Minibinder variants against a RecT family protein

The target is a RecT family protein from Actinomycetes.

Target sequence: MSTDITPYRNASLDEKYRYARALAEAGDLLPKGLWANVRNAETGLMENRPSPGKVMLVAETGAMLGIHPMAALQGIDVIEGNPTIKPSLMTALVREAGHTLRIKKTGTIEGGDIAVTATLIRSDDPDFTYESTWEPKDAIRAGLIDSYKPNAEGVWQVRARSQNDNIKPWEAYTPAMLRWRAVGDVVREGAEDVLLGVHYTAEELTSGPTDAGEMVQVTAAPAEDWAALIAAATTKTELTAIANRARAAEQFTDAIRTLVLARSGMIHRGETPAEEPTAEEQVEVVDGELSKEEYERQSAAEHAAAVQS

Starting minibinder: MDLEDIVELIKKKYKNVEALKEAREIMDDLIEKLKELKEESPEAEKEDFREAIEGAKRIREKISELIEEKENQ

Predicted starting complex, target first:
């Protein structure tokens, strides 16, 4: 291993592994999307631990795309073997480049007029606005939502179900899904260079992860979209892994607990066959388990949520 | 963004078959290294590598699909 400061891209895979190992040893400073479930050989229980392998995958994927390793580590998760780019990092990188990115949600699902609009204005072309608006009708045309119709009381409802009548994320978390689509559109049209051309110099890379405070900044990524992850889970193992990740990130709120319990009941009814997911729904859940106590609470909330719907 | 968005970025950055083969070789080297690290690791740590290997394989598979697409044009 060279003792000189070598750019990450030029390092051997052995050097990259030693770097990844060192980052994994920092524990909670590593973003939770780079943790893996591992069965503890002495207890037989699942544990969630930082994964040097995921760090290597994410850094190499980022380098291949021209994304600086630190940005890749902050903004790419590996969920059940599926690499994904976080929308929050995409948003942050676009804003850090000096562009204006705004997201506006109008209307309501129940009122029949929900829409999410993303706008992007480049700093070097301030007279032009990139804009994308997503409404349920756009998702219907794309085959993501089955229908959006008022019920007998005039209350509009989204329906997006699998062949086994499992609720899809597009039904459960419609506003978040619209947001993901709108933001992706404007970034691809107006700021793709930010994603492809994000490069840190050796000086920038060295200063990023140089102390515990900066490592905390790396792990302080914006909250995961737990609702979307929960809605996409098709097995109990997947759901347990998501709950454990939320708990490790200290983001396992009462709201998230309620969603996990609701989804657990849907899965419990034997609704586990393959769905026709979006690319986001193709993420395989990290193996893991909820505590028995948490699982029992989740089952009770799931029943209550189902009754109220 | 998801795997398909990553694949689209790869497609835009690696515009010909030779460039795509270079990208695939990067993933092949990574997969081989991850498997070696898994085999060399204590039994308790081997599962740490499972998802990383799967992710690398999925990216590699998509690159192969892009190569086939261009070779059939």
């Amino acid at each position: 291993m060279s003792t000189d400061i070598t750019p990450y891209r030029n390092a051997s895979l052995d050097e990259k592994y030693r770097y990844a190992r060192a980052l994994a040893e920092a524990g909670d400073l590593l973003p939770k999307g780079l943790w893996a479930n591992v069965r503890n050989a002495e207890t037989g229980l699942m544990e969630n631990r930082p994964s040097p392998g995921k760090v290597m995958l994410v850094a190499e994927t980022g380098a291949m795309l021209g994304i600086h390793p630190m940005a890749a580590l902050q903004g790419i998760d590996v969920i059940e073997g599926n690499p994904t780019i976080k929308p929050s990092l995409m948003t942050a990188l676009v804003r850090e480049a000096g562009h204006t990115l705004r997201i506006k949600k109008t209307g309501t699902i129940e009122g029949g007029d929900i829409a999410v609009t993303a706008t992007l204005i480049r700093s070097d072309d301030p007279d032009f606005t990139y804009e994308s608006t997503w409404e349920p009708k756009d998702a219907i045309r794309a085959g993501l939502i089955d229908s959006y119709k008022p019920n007998a009381e005039g209350v509009w409802q989204v329906r997006a179900r699998s062949q086994n009548d499992n609720i899809k994320p597009w039904e459960a978390y419609t506003p978040a899904m619209l947001r993901w689509r709108a933001v992706g559109d404007v970034v691809r049209e107006g700021a793709e260079d930010v994603l492809l051309g994000v490069h840190y110099t050796a000086e920038e890379l060295t200063s990023g992860p140089t102390d515990a405070g900066e490592m905390v900044q790396v792990t302080a990524a914006p909250a995961e979209d737990w609702a979307a992850l929960i809605a996409a889970a098709t097995t109990k193992t997947e759901l347990t892994a998501i709950a454990n990740r939320a708990r490790a990130a200290e983001q396992f709120t009462d709201a998230i607990r309620t969603l996990v319990l609701a989804r657990s009941g849907m899965i419990h009814r034997g609704e586990t066959p393959a769905e026709e997911p979006t690319a986001e729904e193709q993420v395989e859940v990290v193996d893991g388990e909820l505590s028995k106590e948490e699982y029992e609470r989740q089952s009770a909330a799931e029943h209550a949520a189902a009754v109220q719907s | 963004m998801d795997l398909e968005d990553i694949v689209e970025l790869i497609k835009k950055k690696y515009k010909n078959v030779e460039a795509l083969k270079e990208a695939r070789e990067i993933m092949d080297d990574l997969i081989e290294k991850l498997k070696e690290l898994k085999e060399e690791s204590p039994e308790a740590e081997k599962e740490d590598f499972r998802e990383a290997i799967e992710g690398a394989k999925r990216i590699r598979e998509k690159i192969s699909e892009l190569i086939e697409e261009k070779e059939n044009q």

All structures and binding outcomes here are computational predictions, and none has been measured.

Variant 1. The starting binder receives p.Lys13Ile, p.Leu30Trp, p.Asp48Glu and p.Glu51Gln, and becomes a far poorer predicted binder. Originally, binder Leu30 lies against target Met56, Leu57 and Glu60, while binder Asp48 and Glu51 form salt bridges with target Arg49 and Lys54. Tryptophan may be too bulky for that surface, but the variant cannot be placed reliably, so the cause stays open. The start remains the working design.

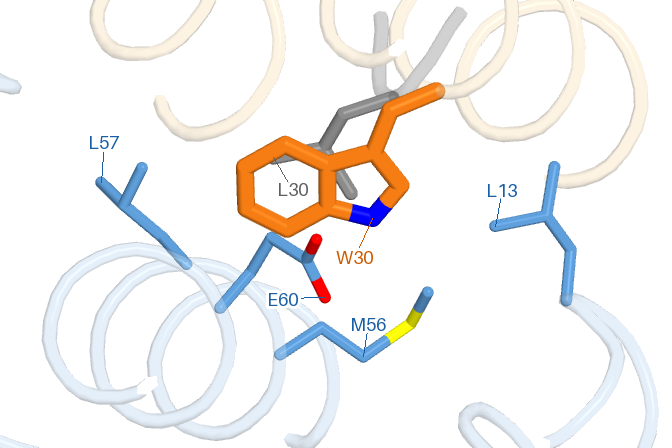
Binder p.Leu30Trp beside target Met56, Leu57 and Glu60, with the old side chain gray, the new one orange and target residues blue. The close-ups each come from a single predicted structure, whose polar contacts are dashed; the text follows the consensus of the predictions, so the two can differ.

Variant 2. With p.Glu45Lys, in the binder's third helix, the modelled interface is essentially unchanged. Either side chain only grazes target Arg49, which probably explains why reversing the charge matters so little. The mutation is not kept.

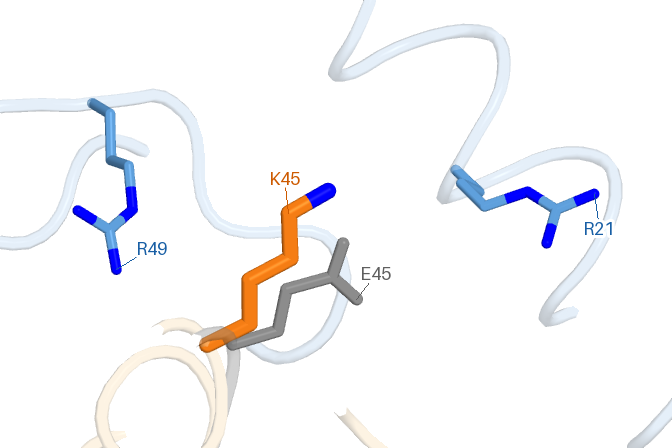
Binder p.Glu45Lys with target Arg21 and Arg49.

Variant 3. One turn further along, p.Asp48Leu gives a better predicted binder. Leucine gives up the salt bridge to target Arg49 and instead rests against that residue and target Val38, keeping the backbone hydrogen bond to target Ser51. Binder Glu45 now pairs with the arginine, and binder Glu51 gains contact with target Gly81. The likely benefit is added nonpolar packing while a neighbour takes over the charge pairing. This becomes the working design.

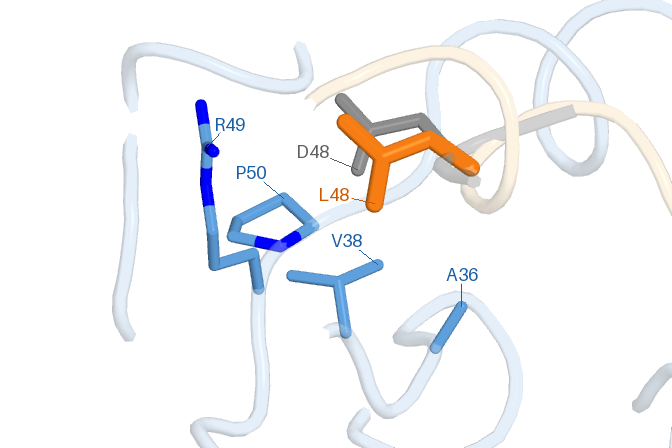
Binder p.Asp48Leu among target Ala36, Val38, Arg49 and Pro50.

Variant 4. Under p.Asp29Tyr, p.Lys33Arg, p.Glu51Thr and p.Glu54Ile, the modelled interface deteriorates. Binder Arg33 preserves the salt bridge to target Asp14, and binder positions 29 and 54 remain marginal. Threonine at 51, however, loses glutamate's salt bridge to target Lys54 and its hydrogen bond to the backbone of target Glu80. Its short reach is a plausible cause, though not an isolated one. The set is discarded.

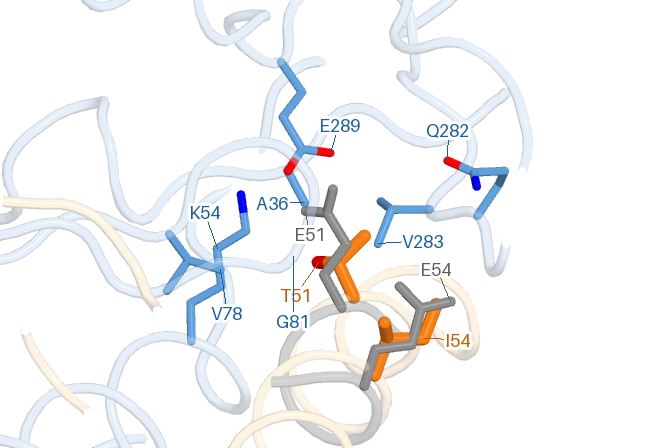
Binder p.Glu51Thr and p.Glu54Ile near target Lys54, Gly81 and Glu289.

Variant 5. The mutation p.Ala19Glu leaves predicted binding about level. This site in the binder's second helix makes no consistent target contact with either side chain, and the working design keeps alanine.

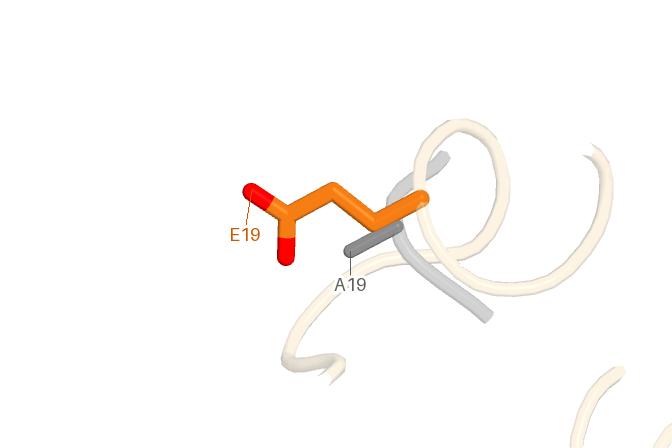
Binder p.Ala19Glu, with no target residue near enough to draw.

Variant 6. Combining p.Met1Phe, p.Asp2Tyr, p.Asp5Tyr and p.Lys13Arg, in and just before the first helix, yields a comparable predicted binder. Binder position 5 trades a salt bridge with target Arg188 for packing against target Met90 and Leu195, and binder Phe1 settles against target Trp180 and Arg188. Binder Arg13 hydrogen-bonds to the backbone of target Leu65 but leaves target Met64, while binder Lys12 loses its salt bridge to target Glu192. Gains and losses may cancel, and nothing is carried forward.

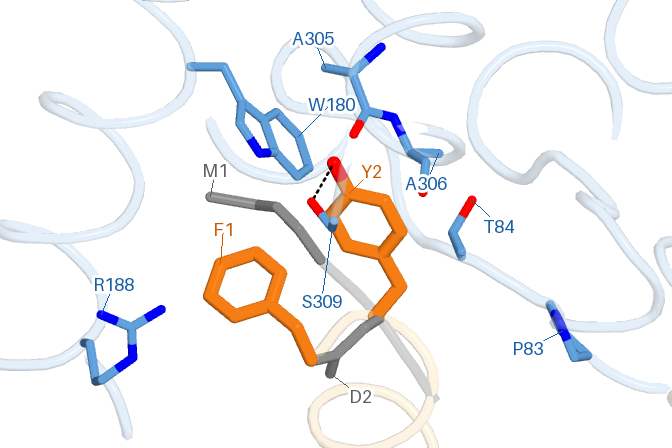
Binder p.Met1Phe and p.Asp2Tyr near target Pro83, Thr84, Trp180 and Arg188, with the old binder overlaid on the new pose.

Variant 7. After p.Arg58Lys, the modelled interface holds steady. Arginine, in the binder's third helix, hydrogen-bonds to target Asn82 and the backbone of target Glu80 and Gly81. Lysine retains only the asparagine bond, but binder Glu51 gains one to the backbone of target Gly81, perhaps compensating. Arginine stays.

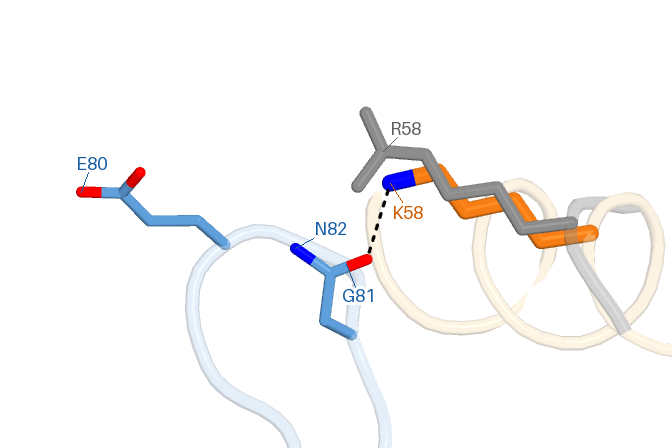
Binder p.Arg58Lys beside target Glu80, Gly81 and Asn82.

Variant 8. Together, p.Ile6Trp, p.Leu34Phe, p.Ala44Val and p.Leu48Ile make a much poorer predicted binder. Binder Trp6 extends to target Thr61 and Leu65, and binder Phe34 keeps leucine's partners, yet binder Lys13 and Ile26 lose target Met64. Target Arg49 loses both its packing with binder position 48 and its salt bridge with binder Glu45. Larger rings and altered branching may disturb the fit, although no single mutation can be blamed. All are dropped.

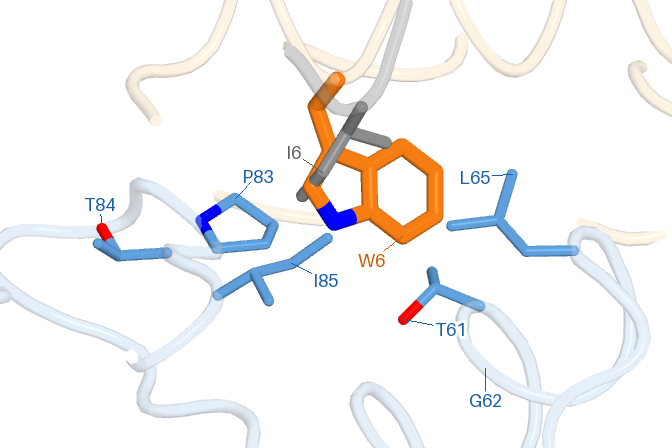
Binder p.Ile6Trp among target Thr61, Leu65, Pro83 and Ile85.

Variant 9. With p.Lys33Thr, p.Leu34Ile, p.Glu51Asn and p.Ala52Asn, the modelled interface deteriorates sharply. The shorter, neutral side chains at binder positions 33 and 51 forfeit the salt bridges to target Asp14 and Lys54, and binder Ile34 does not reach target Gly53 as leucine does. The binder shifts, and its Leu48 loses target Arg49 and Ser51. Lost charge pairing probably contributes. The working design is unchanged.

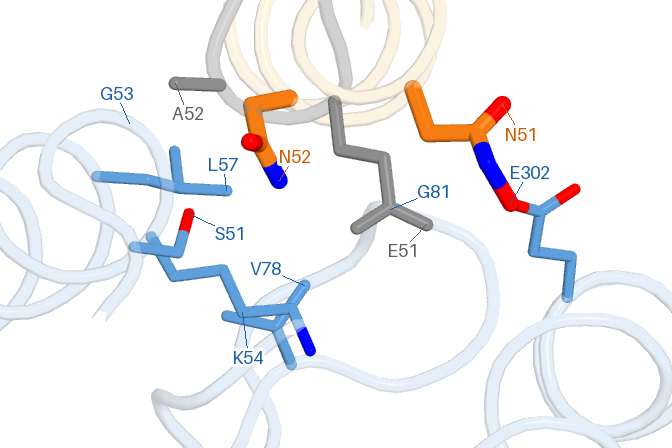
Binder p.Glu51Asn and p.Ala52Asn near target Gly53, Lys54 and Gly81.

Variant 10. The design carrying p.Lys13Ala, p.Asp29Asn, p.Leu34Trp and p.Glu47Arg is a far poorer predicted binder. Binder Ala13 loses most of lysine's contact with target Met64 and Leu65. Binder Trp34 reaches target Leu57 while binder Leu30 loses it, suggesting crowding. At binder position 47, a glutamate resting on target Val38 becomes a positive charge near target Arg39, where repulsion is plausible. None is retained.

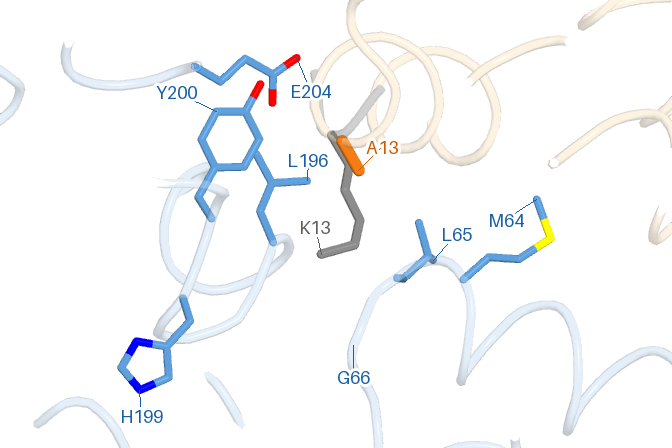
Binder p.Lys13Ala near target Met64, Leu65 and Leu196.

Variant 11. Predicted binding hardly moves with p.Ala44Gly. Both residues only brush target Arg49, so the binder's methyl group appears to add little here. Alanine is retained.

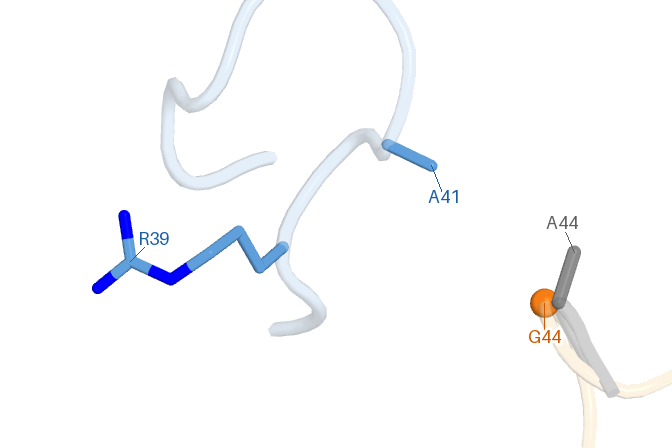
Binder p.Ala44Gly with target Arg39 and Ala41.

Variant 12. In the first helix, p.Lys12Tyr produces a similar predicted binder. Tyrosine stays against target Leu196 but loses lysine's packing and salt bridge with target Glu192, suggesting that this charge pair is dispensable. The mutation is not adopted.

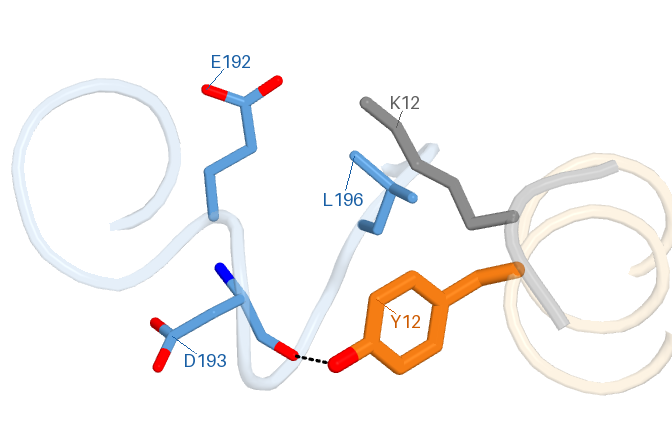
Binder p.Lys12Tyr beside target Glu192, Asp193 and Leu196.

Variant 13. On introducing p.Leu3Phe, p.Leu30Met, p.Ala52Val and p.Arg58Ala, the modelled interface deteriorates greatly. Binder Met30 keeps leucine's partners, and binder Phe3 lies against target Asn82 and Pro83, but binder Ala58 cannot supply arginine's hydrogen bonds. Binder Val52 adds contact with target Leu57, while binder Leu34 loses target Gly53 and Met56. Both the missing polar bonds and extra bulk against the target helix could be responsible. The variant is set aside.

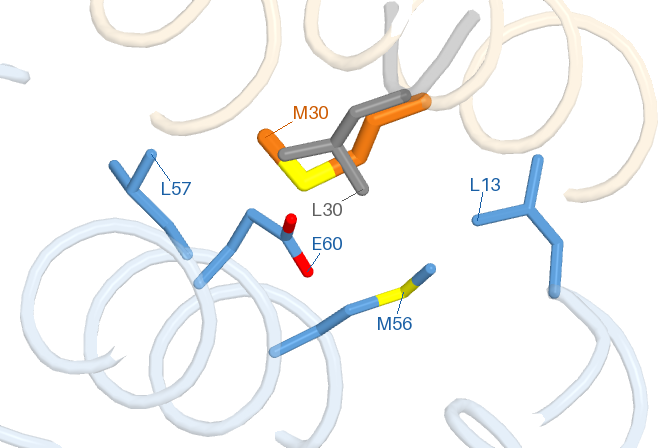
Binder p.Leu30Met with target Leu13, Met56, Leu57 and Glu60.

Variant 14. The set p.Leu48Asp, p.Glu51Leu, p.Arg58Lys and p.Glu71Lys results in a much poorer predicted binder. Binder Asp48 hydrogen-bonds to target Ser51 and the backbone of target Gly53 but abandons target Val38 and Arg49. Binder Leu51 cannot make glutamate's polar bonds to target Lys54 and Glu80. Since p.Arg58Lys alone is neutral and binder position 71 has no stable contact, positions 48 and 51 are the likeliest causes. The working design stands.

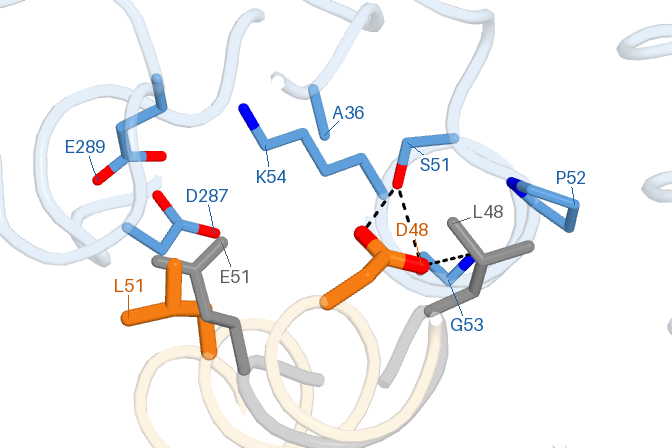
Binder p.Leu48Asp and p.Glu51Leu near target Ser51, Gly53 and Lys54.

Variant 15. With p.Met1Ser, p.Asp5Met, p.Tyr14Gln and p.Glu51Gln, the modelled interface improves. Binder Met5 exchanges the salt bridge to target Arg188 for a hydrophobic patch of target Ile85, Met90 and Leu195. Binder Gln51, able both to donate and to accept hydrogen bonds, replaces its salt bridge with bonds to target Lys54 and Glu289 and engages the backbone of target Glu80 and Gly81. Binder Ser1 has no lasting contact, and binder Gln14 largely releases target Met64. The pose shifts, bringing binder Asp2 against target Thr84 and Ile85. Credit cannot be divided among these mutations, and p.Glu51Gln also appears in the much poorer variant 1. All are carried forward.

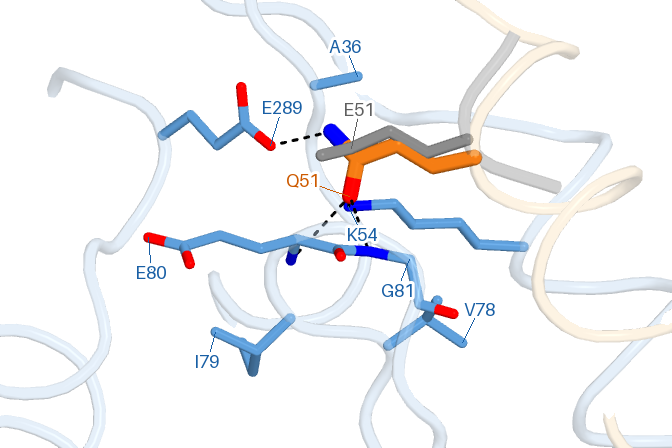
Binder p.Glu51Gln among target Lys54, Glu80, Gly81 and Glu289.

The best design overall is variant 15, a far better predicted binder than the start, with a confidently modelled interface. It carries p.Met1Ser, p.Asp5Met, p.Tyr14Gln, p.Asp48Leu and p.Glu51Gln.

Final sequence: SDLEMIVELIKKKQKNVEALKEAREIMDDLIEKLKELKEESPEAEKELFRQAIEGAKRIREKISELIEEKENQ

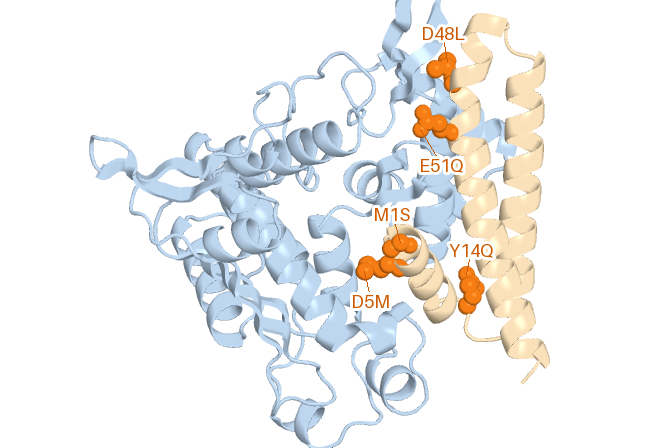
The final complex, with the target pale blue, the binder pale orange and side chains that differ from the start as orange spheres.

Against this target, the predictions favor a mostly aliphatic binder face. Binder Leu30, Leu34 and the small Ala52 cover the target helix around Gly53 to Glu60, while binder Met5, Ile6, Leu9 and Ile10 meet the nonpolar surface including target Met64, Leu65, Ile85 and Leu195. Leucine at binder position 48, against target Val38 and Arg49, is the only improvement shown by a lone mutation.

Around this core, the predictions favor long polar side chains on the binder: glutamine or glutamate at 51 for target Lys54 and the Glu80 loop, arginine or lysine at 58 for target Asn82, and a positive charge at 33 for target Asp14. Changes to avoid, inferred only from combined mutations, are large aromatics at binder positions 6, 30 and 34, added bulk at 52, short or nonpolar residues at 51 and 58, and a positive charge at 47 beside target Arg39.